The target is the probable chemoreceptor glutamine deamidase CheD from Desulfovibrionales. The binding site combines its N-terminal stretch, which runs from a loop into a short helix, with strands near its C-terminus.

Target sequence: MIVPTQAVDGLEDCRELPHDYLLVGQGGVYAAPTLVQTVLGSCVSVTMYCAKYRWGGIFHALLPRIGDFPGSRSSGDQYRYVDSSIWSLLREFAKAGISAKSLECKVFGGASPLHQNCDASAGNRNVQVAMEVLANEGVTVSASSVGGYGGRKLFFRTDTGLILQKRFQVKTCRDCGS

Starting minibinder, 76 residues: KEFKLSNDDEDIIIDAEREGNTVYLDILEIDKETGIESPETLEMSLESAKFLFLHLNFLDLSKEDSERVIREIEKM

Predicted starting complex, target first:
Amino acid sequence: MIVPTQAVDGLEDCRELPHDYLLVGQGGVYAAPTLVQTVLGSCVSVTMYCAKYRWGGIFHALLPRIGDFPGSRSSGDQYRYVDSSIWSLLREFAKAGISAKSLECKVFGGASPLHQNCDASAGNRNVQVAMEVLANEGVTVSASSVGGYGGRKLFFRTDTGLILQKRFQVKTCRDCGS
Amino acid sequence: KEFKLSNDDEDIIIDAEREGNTVYLDILEIDKETGIESPETLEMSLESAKFLFLHLNFLDLSKEDSERVIREIEKM
């Protein structure tokens, strides 16, 4: 099997950066350089990077659409759903004068568990909604690592857009939150 | 040079090569429970490799193993 080589530049500068561990249902736009770490099973993360300002946004969403779940109107839940997470990131960028078309966007996650102990389609629906909403908002997805049975551990450097990904096997649907 | 390592969940094979200040890593992670393989090929500066193994601990190795891998790469 031939695996493409990933060039990873400037990682040594991360020593002085704050490290932030992004949990399920969390997200935001980082104006200060930060190394963000998150672990995905069936959940989806979207990264958005503005090179001009050196700002990065990311979320870790559990469920596809805020309108599909009764009682989902809580203002504290905007990052639990893929659609509302995307809208929230875009709104934060827009407040700084950063348009959706200037953002480099990538999508990660949406794995299915090998043991089939939960709805295996949850990850696929999260990915489908992410791609649909991003397209409707005019955001171009430049890269993705989605679906399948492999979980993902991500490291995202917000001021450069650098992403490192480590794969692992998803044993249960709860691996997304660990 | 080849390193055969493990963490709690995986067996890990690293084939490292170096050309000057550039490090090339072929990493194969093998899940101990399922045997499923996850290959990765990375290229980075020596200083980035040191950060990857010693500060980030990308592969969840012991401190001793991470330090040993870096010491061997530095000798190349």

Nothing here is measured in the lab; all structures and binding effects are computational predictions.

## Mutant 1: F51D

Phe51, in the binder's first helix, rests against the target's Leu11, Glu12, Cys14 and Arg15. With F51D, predicted affinity is about the same, and the starting design remains the running best. The aspartate cannot be placed reliably, so contacts do not explain why trading a large ring for a small acid costs so little.

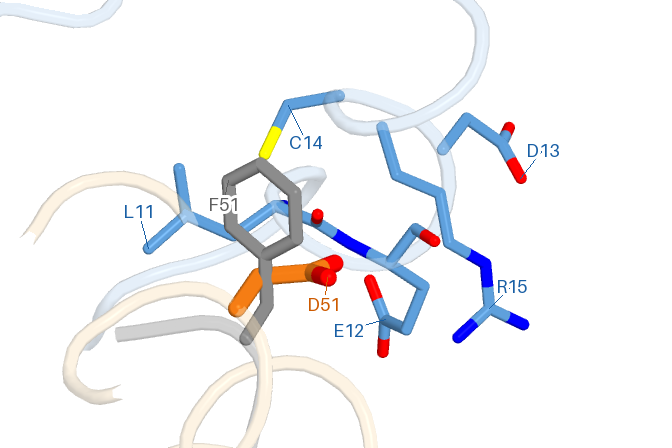
F51D is shown with the old side chain in gray, the new one in orange and target residues Leu11 through Arg15 in blue. Dashes in these pictures mark polar contacts in a single prediction; the text follows the consensus of the predictions, so the two can differ.

## Mutant 2: D31W+S48K+L52M

Binder Asp31, on the third strand, touches target Gln169 and forms a salt bridge with Lys171. In the binder's first helix, Ser48 hydrogen-bonds to target Glu12 and the Leu11 backbone, while Leu52 leans on that same leucine.

Together, the edits are predicted to impair binding and are dropped. The new geometry is uncertain. Tryptophan or lysine may disrupt the polar contacts of the smaller residues they replace, but no edit can be singled out.

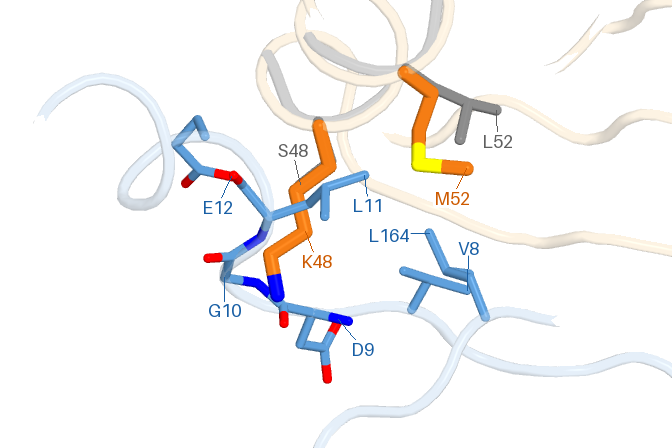
S48K and L52M appear beside target Val8, Leu11, Glu12 and Leu164.

## Mutant 3: T34I+T41F+E47R

The binder's loop residue Thr34 grazes target Leu114 and Gln169. Its Thr41, on the fourth strand, touches target Thr5 and pairs backbones with Gln6, and its helical Glu47 lies against target Glu12.

This mutant is expected to be a weaker binder and is set aside. No dependable arrangement emerges, so it is unclear whether the cost lies in the two greasier side chains or the reversed charge.

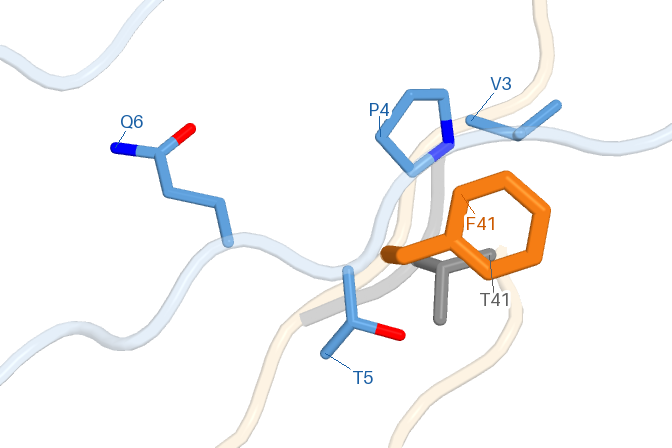
T41F is shown with target Val3, Pro4, Thr5 and Gln6.

## Mutant 4: K50Y

Lys50 sits in the binder's first helix and has no lasting contact with the target. K50Y is predicted to destabilize the complex, so lysine stays. The tyrosine's placement is unresolved, and no lost contact accounts for the result.

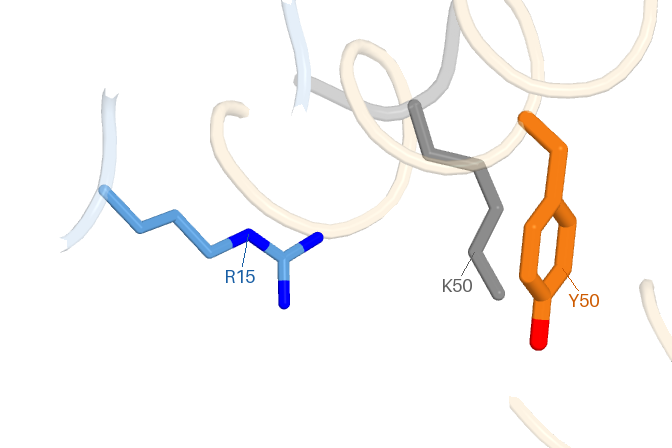
K50Y is drawn with target Arg15.

## Mutant 5: F51L

F51L puts a smaller hydrophobic side chain where the binder's ring meets target Leu11, Glu12, Cys14 and Arg15. Predicted affinity is lower, and Phe51 is retained. There is no trustworthy picture of the leucine's contacts. Lost packing alone is a poor explanation, since aspartate also removes the ring with little effect.

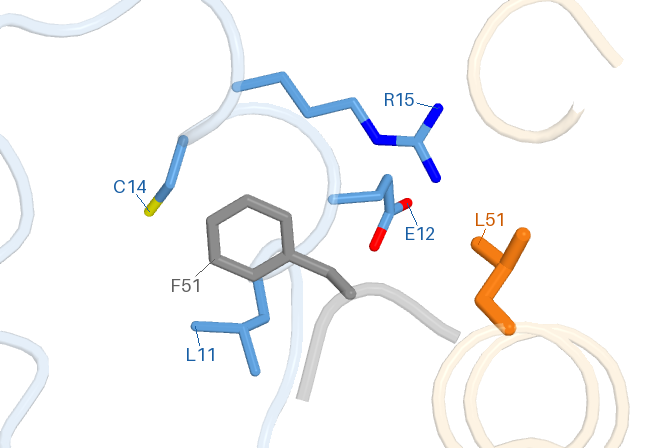
F51L appears with target Leu11, Glu12, Cys14 and Arg15.

## Mutant 6: H55F

His55, at the end of the binder's first helix, only brushes target Arg15. H55F is predicted to impair binding and is not kept. Where the phenylalanine settles is unclear, though a polar ring may suit this spot better than one unable to hydrogen-bond.

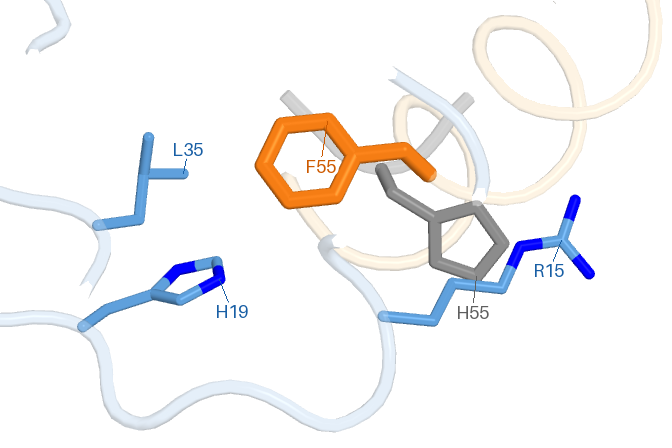
H55F is shown near target Arg15, His19 and Leu35.

## Mutant 7: S38F

Ser38, on the binder's fourth strand, makes glancing contact with target Arg167 and Gln169. S38F is predicted to stabilize the complex, and this mutant becomes the running best.

The new ring lies against target Gly150, Arg167, Phe168 and Gln169. It probably covers surface that serine is too short to reach. Even polar residues such as arginine and glutamine have carbon-rich stretches on which an aromatic ring can rest.

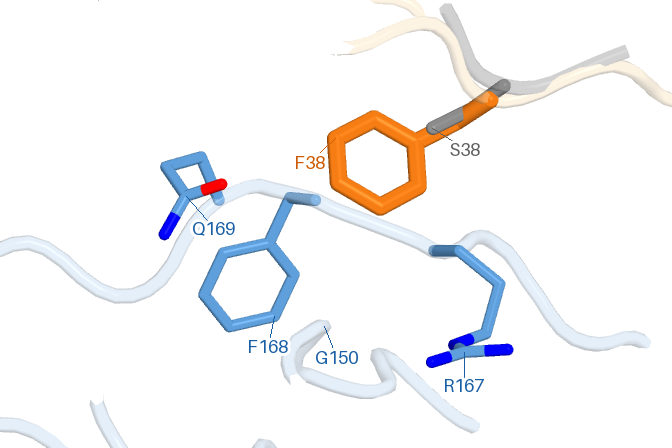
S38F is drawn among target Gly150, Arg167, Phe168 and Gln169.

## Mutant 8: K50V

K50V replaces the binder's helical Lys50, which still has no steady partner on the target. Predicted affinity is far lower than for the running best, and the edit is discarded.

No reliable bound structure is available. Since tyrosine also fares poorly here, the effect may be indirect: lysine favors helices and keeps the surface charged, while both replacements are more hydrophobic, and beta-branched valine is a poor helix former.

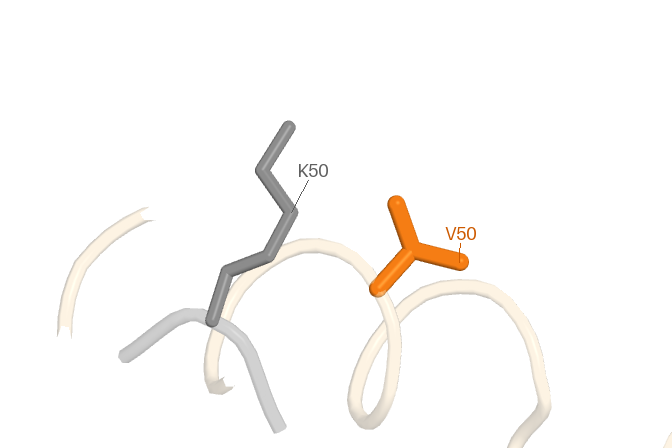
K50V is shown with no target residue close enough to draw.

## Mutant 9: S48R

Binder Ser48 hydrogen-bonds to the backbone of target Leu11 and Glu12, and to the Glu12 side chain. The S48R mutant is expected to be a much weaker binder, so serine stays.

Arginine could in principle pair with the glutamate, but its position cannot be pinned down. A residue this close to the target's backbone probably has to be small, which also fits the lysine in mutant 2.

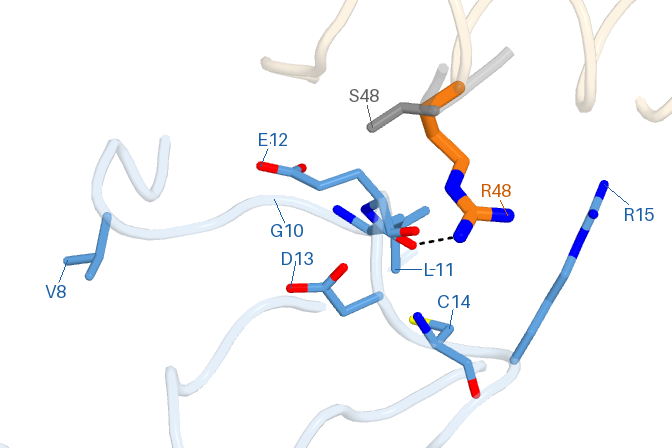
S48R appears with target Val8 and Gly10 through Arg15.

## Mutant 10: E40Q

Glu40, on the binder's fourth strand, hydrogen-bonds to target Gln6. E40Q is predicted to improve binding and joins S38F in the running best.

Gln40 bonds instead to the backbone of target Gln165. Glutamine is nearly the same size as glutamate, but its neutral amide can donate a hydrogen bond as well as accept one, which likely suits a partly enclosed spot beside a backbone.

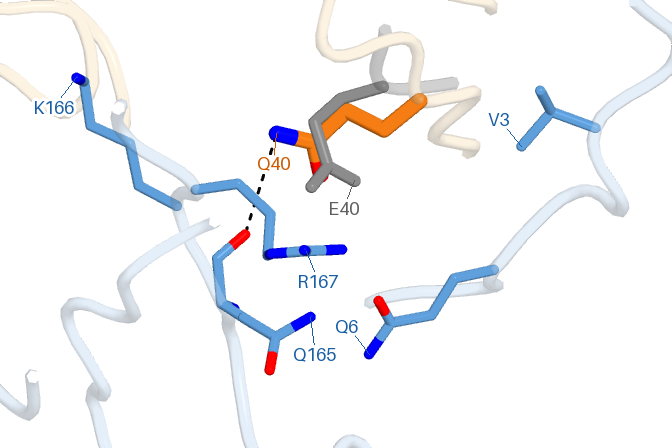
E40Q is shown with target Val3, Gln6, Gln165, Lys166 and Arg167.

## Mutant 11: I36T

On the same binder strand, Ile36 now touches target Gln169 only lightly. With I36T, predicted affinity is higher, and the edit is carried forward.

Thr36 forms a hydrogen bond with that glutamine. Threonine keeps the beta-branched shape that strands favor, so the gain plausibly comes from giving a polar neighbor a polar partner.

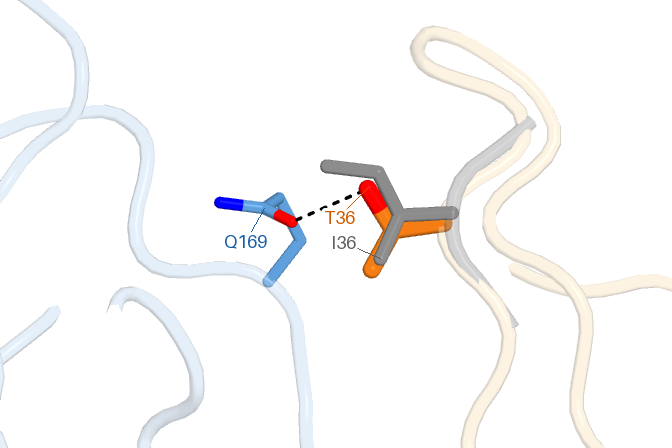
I36T is drawn beside target Gln169.

## Mutant 12: L52R

Leu52, in the binder's first helix, makes a hydrophobic contact with target Leu11. L52R is predicted to destabilize the complex greatly, leaving the running best unchanged. The arginine has no well-defined placement. A likely cause is that it breaks up the leucine pair and brings a charge to a nonpolar patch.

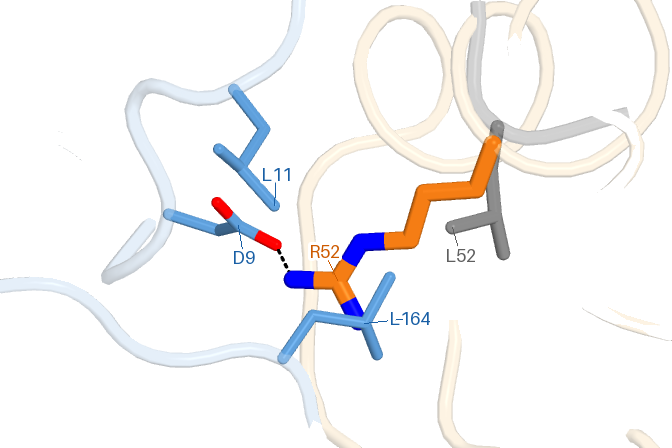
L52R appears with target Asp9, Leu11 and Leu164.

## Mutant 13: Q40Y+F51M+L56W

Binder Gln40 bonds to the backbone of target Gln165, and binder Phe51 covers target Leu11, Glu12, Cys14 and Arg15. Leu56, in the loop after the binder's first helix, touches target Phe155. The combination is predicted to impair binding severely and is dropped.

Tyr40 loses the hydrogen bond and just skims target Val3 and Lys166, while Met51 keeps only target Leu11 and Arg15. Trp56 spreads across target Leu11, Cys14, Leu35, Phe155 and Leu164. Contacts shift elsewhere too: binder Asp60 gains a salt bridge to target Lys153, but binder Glu10 loses its bridge to target Lys166, and binder Phe38 leaves target Gly150. The tryptophan's broad reach apparently does not offset the losses, and its bulk may contribute to them.

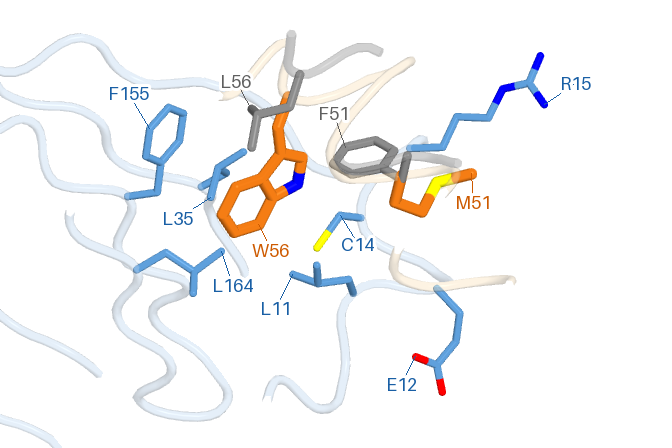
L56W and F51M are shown with target Leu11, Cys14, Arg15, Leu35, Phe155 and Leu164.

## Mutant 14: K50V

K50V is now made in a binder that also carries Gln40 and Thr36, with Lys50 still lacking a stable target contact. The mutant is expected to be a far weaker binder and is rejected. Its bound arrangement is again uncertain, but the repeat supports an indirect role for this lysine.

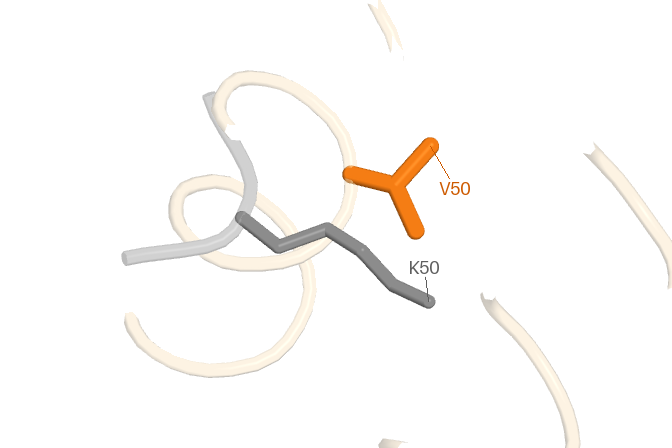
K50V is drawn without target residues, as none lies close enough.

## Mutant 15: S66A

Ser66 belongs to the binder's second helix and makes no persistent contact with the target. S66A leaves predicted affinity essentially unchanged, and the running best keeps its serine. Alanine does not engage the target either, as seems reasonable for a small swap outside the interface.

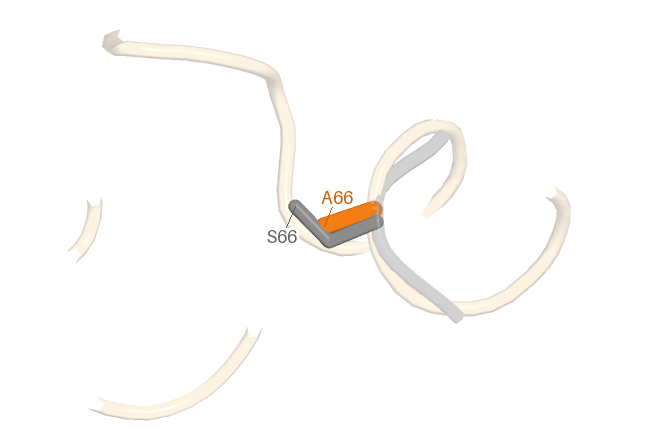
S66A appears with no target residue near enough to show.

## Mutant 16: S45I+L52R+L56E

Ser45, on the binder's fourth strand, brushes target Glu12, while binder Leu52 and Leu56 rest on target Leu11 and Phe155, respectively. Predicted affinity is much lower with these edits, and none is kept.

The new contacts cannot be assigned. L52R is very costly alone and could be enough to explain this. A charge facing target Phe155 may add to the damage, but that edit is not tested separately.

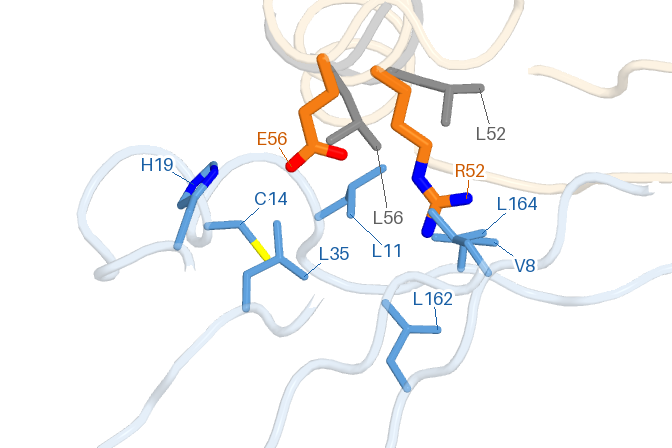
L52R and L56E are shown with target Val8, Leu11, Cys14, His19, Leu35 and Leu164.

## Mutant 17: S48G+L56K+F58I

Binder Ser48 hydrogen-bonds to target Leu11 and Glu12. The binder's loop residues Leu56 and Phe58 both touch target Phe155, and Phe58 also reaches target Gln165 and Lys166. These edits are predicted to destabilize the complex sharply and are discarded.

No clear binding mode results. Glycine removes the serine hydroxyl, lysine charges a hydrophobic contact and isoleucine takes away an aromatic ring, so any of them could contribute.

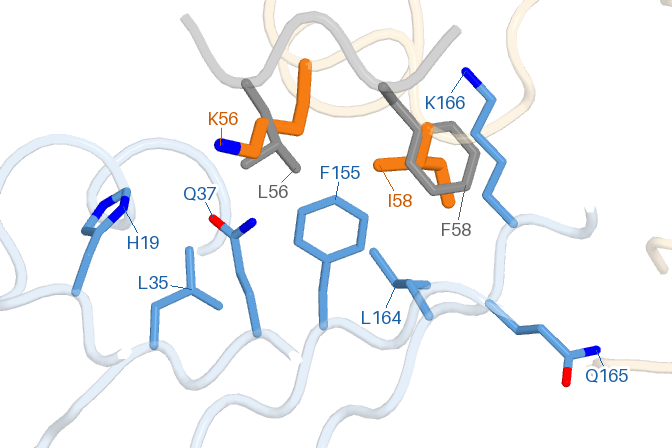
F58I and L56K appear with target Phe155, Leu164, Gln165 and Lys166.

## Mutant 18: E29T+T41E+N57D

Glu29, on the binder's third strand, forms a salt bridge with target Lys166. Binder Thr41 touches target Thr5 and pairs backbones with Gln6, while the binder's loop residue Asn57 has no steady partner. This mutant is expected to be a stronger binder and becomes the running best.

Thr29 gives up the salt bridge and only grazes target Lys166 and Arg167. Glu41 keeps the old contacts, adds a hydrogen bond to target Thr5 and reaches target Val3. Asp57 makes a backbone hydrogen bond with target Lys153. Nearby, binder Leu59 now meets target Lys166, and binder Asp60 forms a salt bridge with target Lys153. The gains seem to outweigh the lost bridge, though no single edit can take the credit.

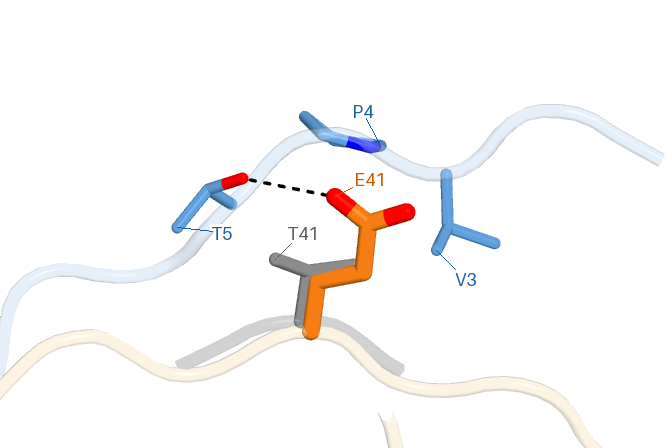
T41E is drawn with target Val3, Pro4 and Thr5.

## What CheD wants from a binder

The overall best design carries E29T+I36T+S38F+E40Q+T41E+N57D, and its predicted affinity is far higher than that of the starting design.

Final sequence: KEFKLSNDDEDIIIDAEREGNTVYLDILTIDKETGTEFPQELEMSLESAKFLFLHLDFLDLSKEDSERVIREIEKM

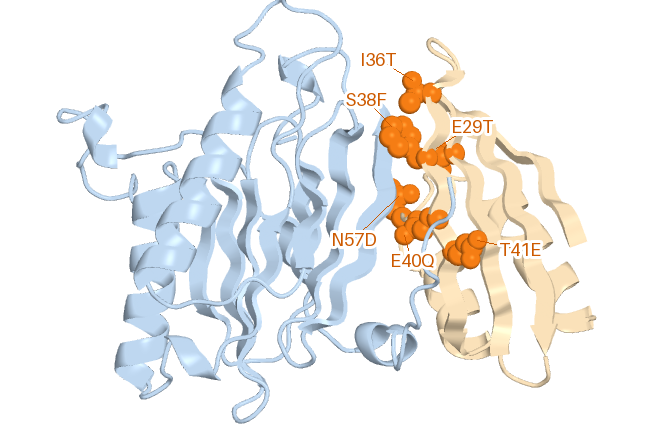
The whole final complex shows the target in pale blue and the binder in pale orange, with side chains that differ from the start as orange spheres.

The predictions favor a fourth strand whose backbone, at binder positions 41 and 43, pairs with target Gln6 and Val8. Along that strand, the best-supported choices are an aromatic ring at 38 against target Gly150 and Arg167 through Gln169, and neutral hydrogen-bonding side chains at 36 and 40 for target Gln169 and the Gln165 backbone.

In the binder's first helix and the following loop, they favor a small hydroxyl at 48 and a leucine at 52, both facing target Leu11. Binder Leu56 and Phe58 give target Phe155 hydrophobic cover, although they are changed only in combinations. Acidic binder residues complete the interface, with Glu10 meeting target Lys166, Asp31 and Glu33 meeting target Lys171, and Asp60 meeting target Lys153.

The predictions argue against long, positive side chains at binder positions 48 and 52, leucine at 51 and phenylalanine at 55. They also disfavor valine or tyrosine in place of binder Lys50, a residue worth keeping even though it has no steady contact with the target.